# Tuning a minibinder against an Archangium STAS/SEC14 domain protein

The target, a STAS/SEC14 domain-containing protein from Archangium: MESQREWTLGTHRLRFEPPDVLLVEYREKISLEDATRVVDVYRELSRTVRFFLLVDLSGIPLVDAEIQRYFSEHADPAWLHANIIIGARLGNKAVARGIFLASHLTGRSEEAHLSRVQFVSTQAEAYELMAWLRARPDRQES

The starting 74-residue minibinder: SLSEDEEEELEELREAIKNTSREFSRQADKIRKSGSKKVSRDDIWLLIILLANLIFFFKDFIENSGDDLDDFFQ

Modelled complex:
């Protein structure tokens, strides 16, 4: 995992951009196997760095409730600086908010305000938003 | 004055609300029939997810159908 910066999971692509950006590009319907593998990547990365998670859902159908449950149960918002969702249709915007709402029942995250879900239309907009978030004053050190 | 894509998104939301309501009722019945002794954490999680979906699907539908309703009445 140390040297791996790209993953191909079926048609889906993950790319780690040092020091702390993970881009996830879904290309078709998300299966439970997909979600399991994606969360495994999140967890491994979280052991070394807190990261920005950019998720491209352009053209992706409504995510099944079982998949939403898996993300909410096994992914921890405390792992992230922010979650920026790209190109989501209205249904999947609701899904992303619902995953965040449900995830605190894992008892893993006290930092819900630090793992905000943000929505943009394009990857370019996501990188612009990320740059803006990095430039904001923060309590730890800017 | 909704575009074909926007109308399609609203129809997708309507179907999502319908299907999710049905699934929520089915899951609630499963929990009721099981009694509290047999209810798993996963069952409760799924019910919470379905409820969250309904809340946010409905909210998004209302917020985006205003343009549709305006066109319908004009």
């Amino acid at each position: 995992m140390e040297s791996q910066r790209e993953w191909t999971l079926g048609t889906h692509r993950l790319r780690f951009e040092p020091p702390d950006v993970l881009l996830v590009e879904y290309r078709e319907k998300i299966s439970l196997e997909d979600a399991t593998r994606v969360v495994d990547v999140y967890r491994e990365l979280s052991r070394t760095v807190r990261f920005f998670l950019l998720v491209d859902l352009s053209g992706i159908p409504l995510v099944d409730a079982e998949i939403q449950r898996y993300f909410s149960e096994h992914a921890d918002p405390a792992w992230l600086h922010a979650n920026i969702i790209i190109g989501a249709r209205l249904g999947n915007k609701a899904v992303a908010r619902g995953i965040f709402l449900a995830s605190h029942l894992t008892g893993r995250s006290e930092e819900a305000h630090l793992s905000r879900v943000q929505f943009v239309s394009t990857q370019a907009e996501a990188y612009e938003l990320m740059a803006w978030l990095r430039a904001r004053p923060d309590r730890q050190e800017s | 004055s909704l575009s074909e894509d926007e109308e399609e998104e609203l129809e997708e939301l309507r179907e999502a609300i319908k299907n999710t309501s049905r699934e929520f009722s089915r899951q609630a019945d499963k929990i009721r029939k099981s009694g509290s002794k047999k209810v798993s954490r996963d069952d409760i999680w799924l019910l919470i997810i379905l409820l969250a979906n309904l809340i946010f699907f409905f909210k998004d539908f209302i917020e985006n159908s205003g343009d549709d309703l305006d066109d319908f009445f004009q």

The site spans two helical stretches of the target, around A65 to E73 and L90 to T106, plus nearby loop residues. Binder helix 2 lies across both, while helix 1 meets target R89 and L90. All structures and effects described here are a model's predictions, plausible but never measured.

Each step mutates the reference, meaning the best design so far, and its mutations carry forward only if it becomes the new reference.

## Helix 1 and the edge of the site

Step 1 combines E12->R and L13->F. Binder E12 forms a salt bridge with target R89, and binder L13 rests against target L90. Predicted affinity falls sharply, and the model finds no reliable placement for the binder. Repulsion between arginines or crowding by the phenyl ring could be responsible.

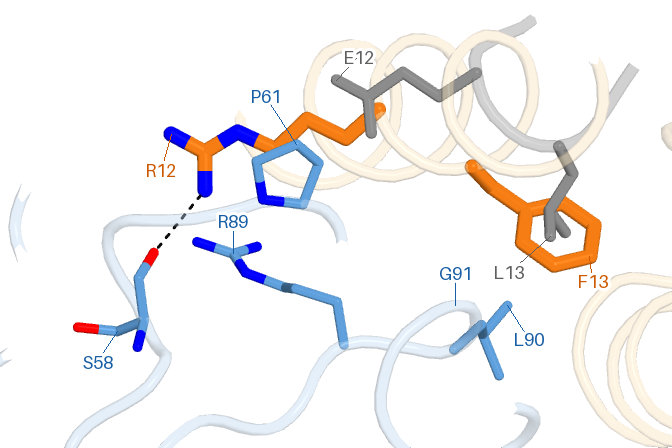
E12->R and L13->F near target R89, L90 and G91, with old side chains gray, new ones orange and target residues blue. Each close-up shows one of several predicted models, with close polar atoms joined by dashes; the description keeps to bonds found in a majority of the models.

Step 2 makes K33->R, at a helix 1 position with no stable target contact. The predicted effect is positive, and this becomes the reference. The arginine has no lasting partner on the target either, so the contacts do not explain the gain.

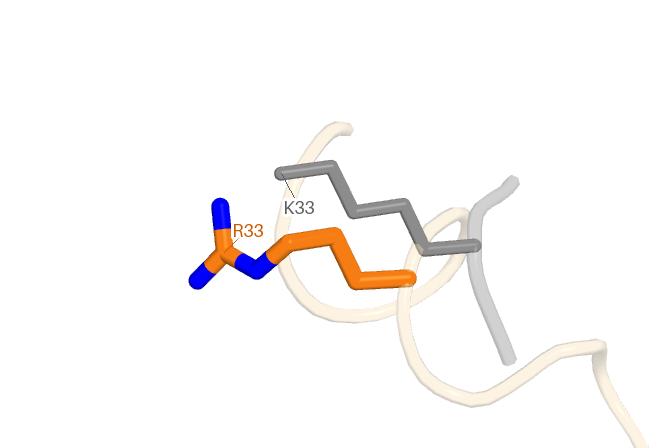
K33->R, with no target residue near enough to draw.

## The central face of helix 2

Step 3 tries F57->W, where the phenylalanine sits among target L62, G91, A94 and V95. The modelled interface deteriorates badly, leaving no convincing bound arrangement. This nonpolar hollow probably fits a phenyl ring but not the larger indole.

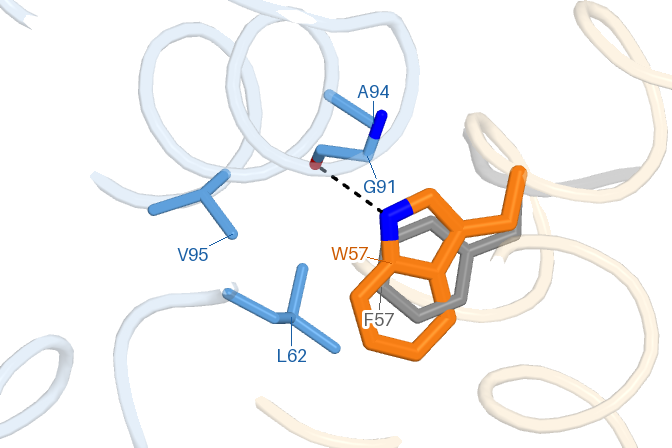
F57->W among target L62, G91, A94 and V95.

Step 4 pairs I49->M with N53->A. The isoleucine lies against target A65, Q68, R69 and A102, and the asparagine hydrogen-bonds to Q68. The predicted effect is strongly negative, with no well-defined complex. Losing either the branched shape or the hydrogen bond might account for it.

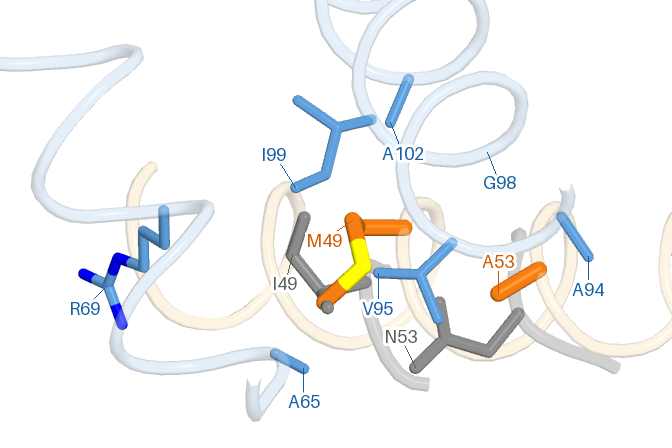
I49->M and N53->A facing target A65, R69, V95 and A102.

## Around target R89

Step 5 is E12->Q, at the glutamate that pairs with target R89. Predicted affinity falls steeply. The glutamine only grazes R89, which also loses its salt bridge to binder D5 and gains one to binder E9. Since the two side chains are similar in size, the charge at position 12 is probably what matters.

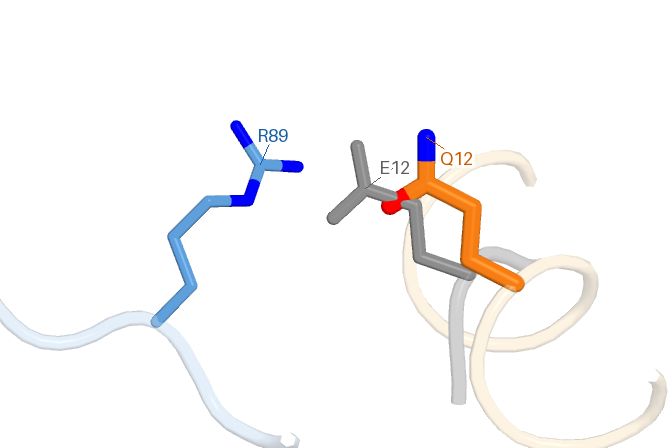
E12->Q beside target R89.

Step 6 makes D5->N, at another acid bridged to target R89. Predicted affinity is essentially unchanged, and the reference keeps D5. The asparagine makes no persistent contact, suggesting that this bridge contributes little, perhaps because it lies near the binder's N-terminus.

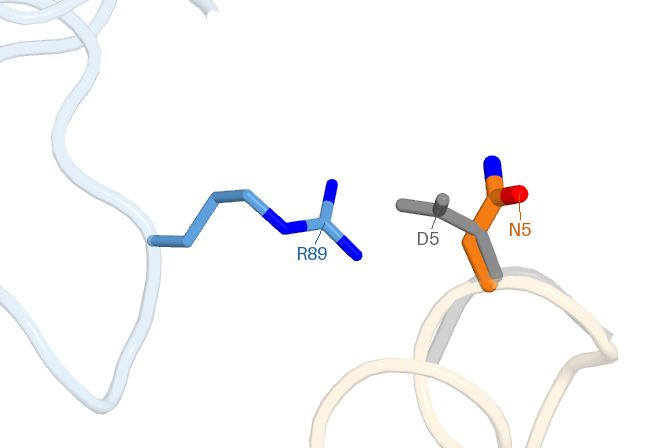
D5->N beside target R89.

## Nonpolar contacts on both helices

Step 7 introduces W45->K in helix 2. The tryptophan spreads over target R69, S72, E73, T106 and R108, and hydrogen-bonds to S72. The modelled interface deteriorates. Lysine retains only T106, which binder I48 now also touches, and binder D5 loses its bridge to target R89. A slender chain presumably cannot span both target helices as the broad ring does.

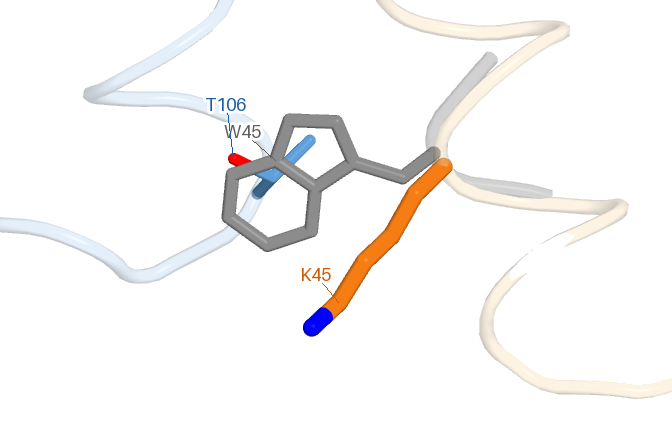
W45->K near target T106, with the old binder laid onto the new pose.

Step 8 tests I49->A, at the isoleucine seated against target A65, Q68, R69 and A102. There is a large fall in predicted affinity, and the binder has no dependable docking position. Alanine likely leaves a cavity in the middle of the interface.

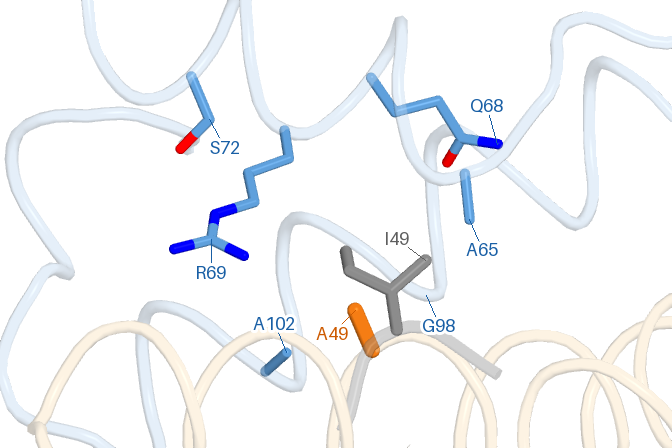
I49->A facing target A65, Q68, R69 and A102.

Step 9 combines D5->E and L13->R, whose original residues contact target R89 and L90 respectively. The predicted effect is heavily negative, and no credible complex emerges. Placing a charge against L90 seems more disruptive than lengthening an acid, but neither mutation is tested alone.

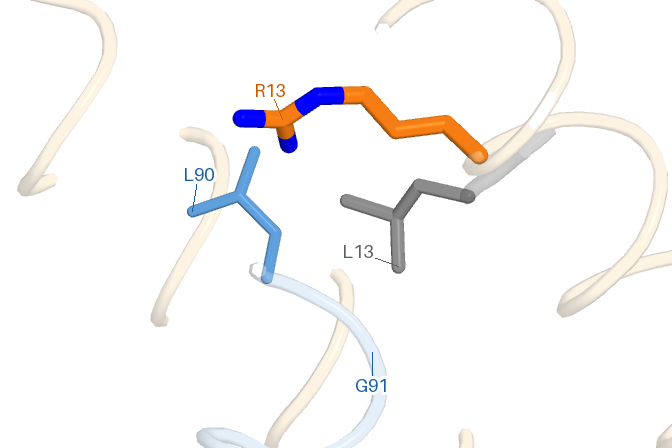
L13->R near target L90 and G91, with the variant laid onto the earlier design's pose.

## Target R69 and E73

Step 10 makes D42->S near the start of helix 2. The aspartate has a backbone hydrogen bond with target R69 and lies close to target E73, another acid. The modelled interface improves greatly, making this the reference. Serine keeps the backbone bond and adds hydrogen bonds to R69 and E73. Binder W45 gains contact with target A102 and S103, and binder L46 with R69. Trading repulsion for hydrogen bonding probably lets this end of the helix settle closer.

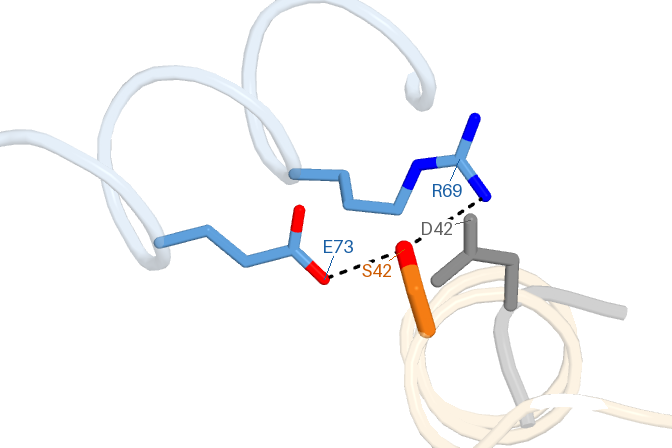
D42->S beside target R69 and E73.

Step 11 follows with S42->P, replacing the serine bonded to target R69 and E73. Predicted affinity falls a long way. Only the backbone bond to R69 survives, and binder W45 loses target S103. Proline is also uncharged, so serine's hydroxyl appears valuable in itself, although proline may additionally strain the backbone.

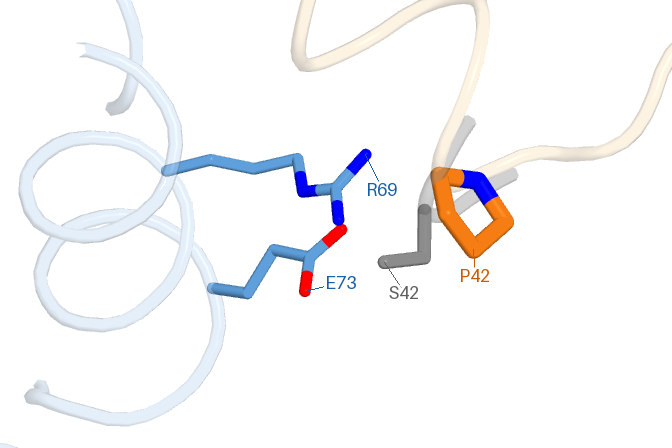
S42->P beside target R69 and E73.

## The middle of the site and its polar flanks

Step 12 joins R26->S and N53->S. Binder R26 has no regular target partner, and in this reference N53 only brushes target Q68 and V95. The modelled interface deteriorates severely. S26 stays unengaged and S53 just skims V95, while binder I49 loses target Q68 and binder E12 gains packing with target R89. A smaller residue at 53 may loosen the centre, or losing R26 may unsettle the binder's fold.

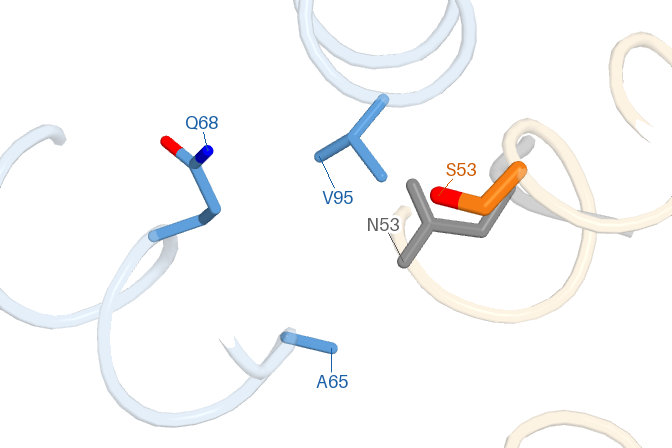
N53->S near target A65, Q68 and V95.

Step 13 is E9->P. The glutamate leans on target R89 and L90 and hydrogen-bonds to the L90 backbone. The predicted effect is very negative. Proline keeps only a faint contact with L90. It cannot make the same hydrogen bond, and it probably distorts helix 1.

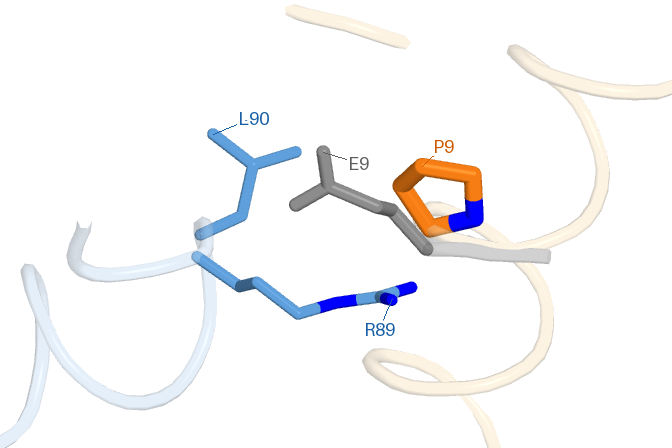
E9->P beside target R89 and L90.

Step 14 makes S21->A and D43->A. The helix 1 serine has no consistent target contact, while the helix 2 aspartate forms a salt bridge with target R69. Predicted affinity falls drastically, and the binder's placement becomes uncertain. The missing bridge is a plausible cause, though S21 may matter too.

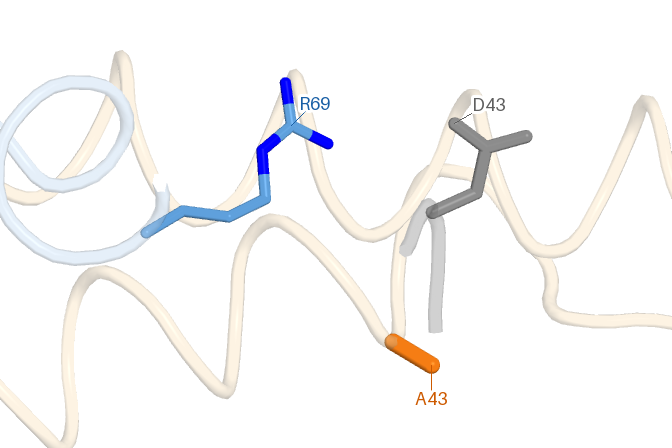
D43->A near target R69, with the variant laid onto the earlier design's pose.

Step 15 couples Q27->K with N53->V. The glutamine lightly touches target E66, as the asparagine does target Q68 and V95. The modelled interface deteriorates markedly, with no trustworthy binding mode. Such slight contacts hardly explain this, though branched valine may sit awkwardly in helix 2.

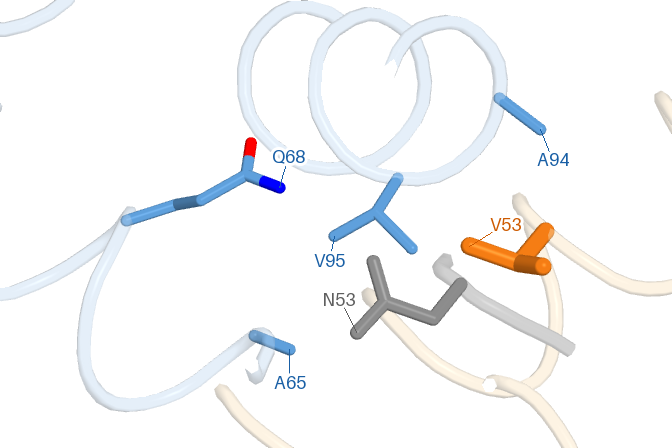
N53->V near target A65, Q68, A94 and V95.

## The target helix from L90 to R97

Step 16 combines E9->Q and D60->Y. Binder E9 contacts target R89 and L90, and binder D60, in helix 2, forms a salt bridge with target R97. Predicted affinity rises, and both mutations enter the reference. Glutamine preserves the glutamate's contacts, including the bond to the L90 backbone. Tyrosine gives up the bridge and lies against target L90, K93 and A94. Binder E12 also gains packing with target R89, while binder W45 loses target S103. The added aromatic surface may outweigh the lost charge pair, but either mutation could supply the gain.

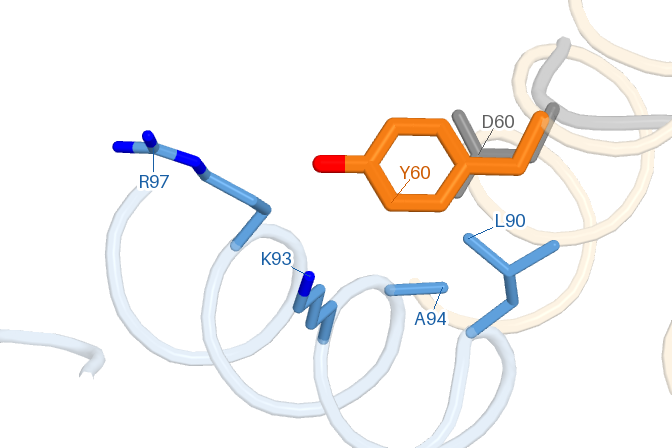
D60->Y among target L90, K93, A94 and R97.

## The whole interface

The best design carries E9->Q, K33->R, D42->S and D60->Y, and its predicted affinity is far above that of the start.

Its sequence: SLSEDEEEQLEELREAIKNTSREFSRQADKIRRSGSKKVSRSDIWLLIILLANLIFFFKYFIENSGDDLDDFFQ

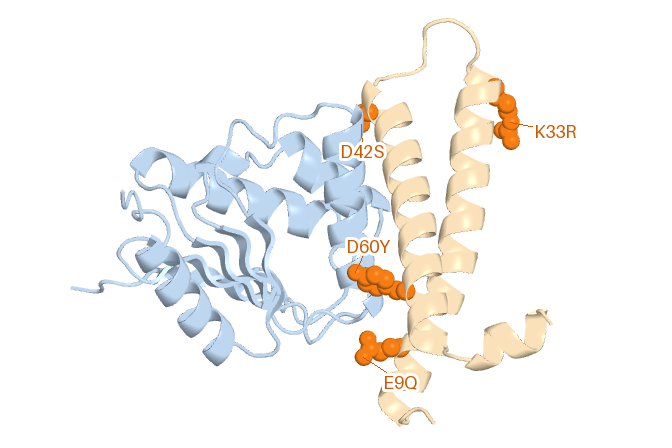
The final complex, with the target pale blue, the binder pale orange and side chains that differ from the start as orange spheres.

The predictions favor a closely fitted nonpolar face on binder helix 2: a broad tryptophan at 45, isoleucine at 49 and phenylalanine at 57, alongside the untested F56. Tyrosine at 60, tried only with glutamine at 9, extends that face toward target L90.

At the polar edges, they favor a small, neutral hydrogen-bonding residue at binder position 42, facing target R69 and E73, and an acid at 12, facing target R89. Glutamate or glutamine at 9 can reach the target's L90 backbone. The charge at 5 looks dispensable, and arginine at 33 is preferred for no evident reason. Binder L13, D43 and N53 seem worth keeping, although they are only ever changed alongside another mutation.

The predictions argue against an acid at 42, proline at 9 or 42, a neutral amide at 12, lysine at 45, a small residue at 49 and a larger ring at 57.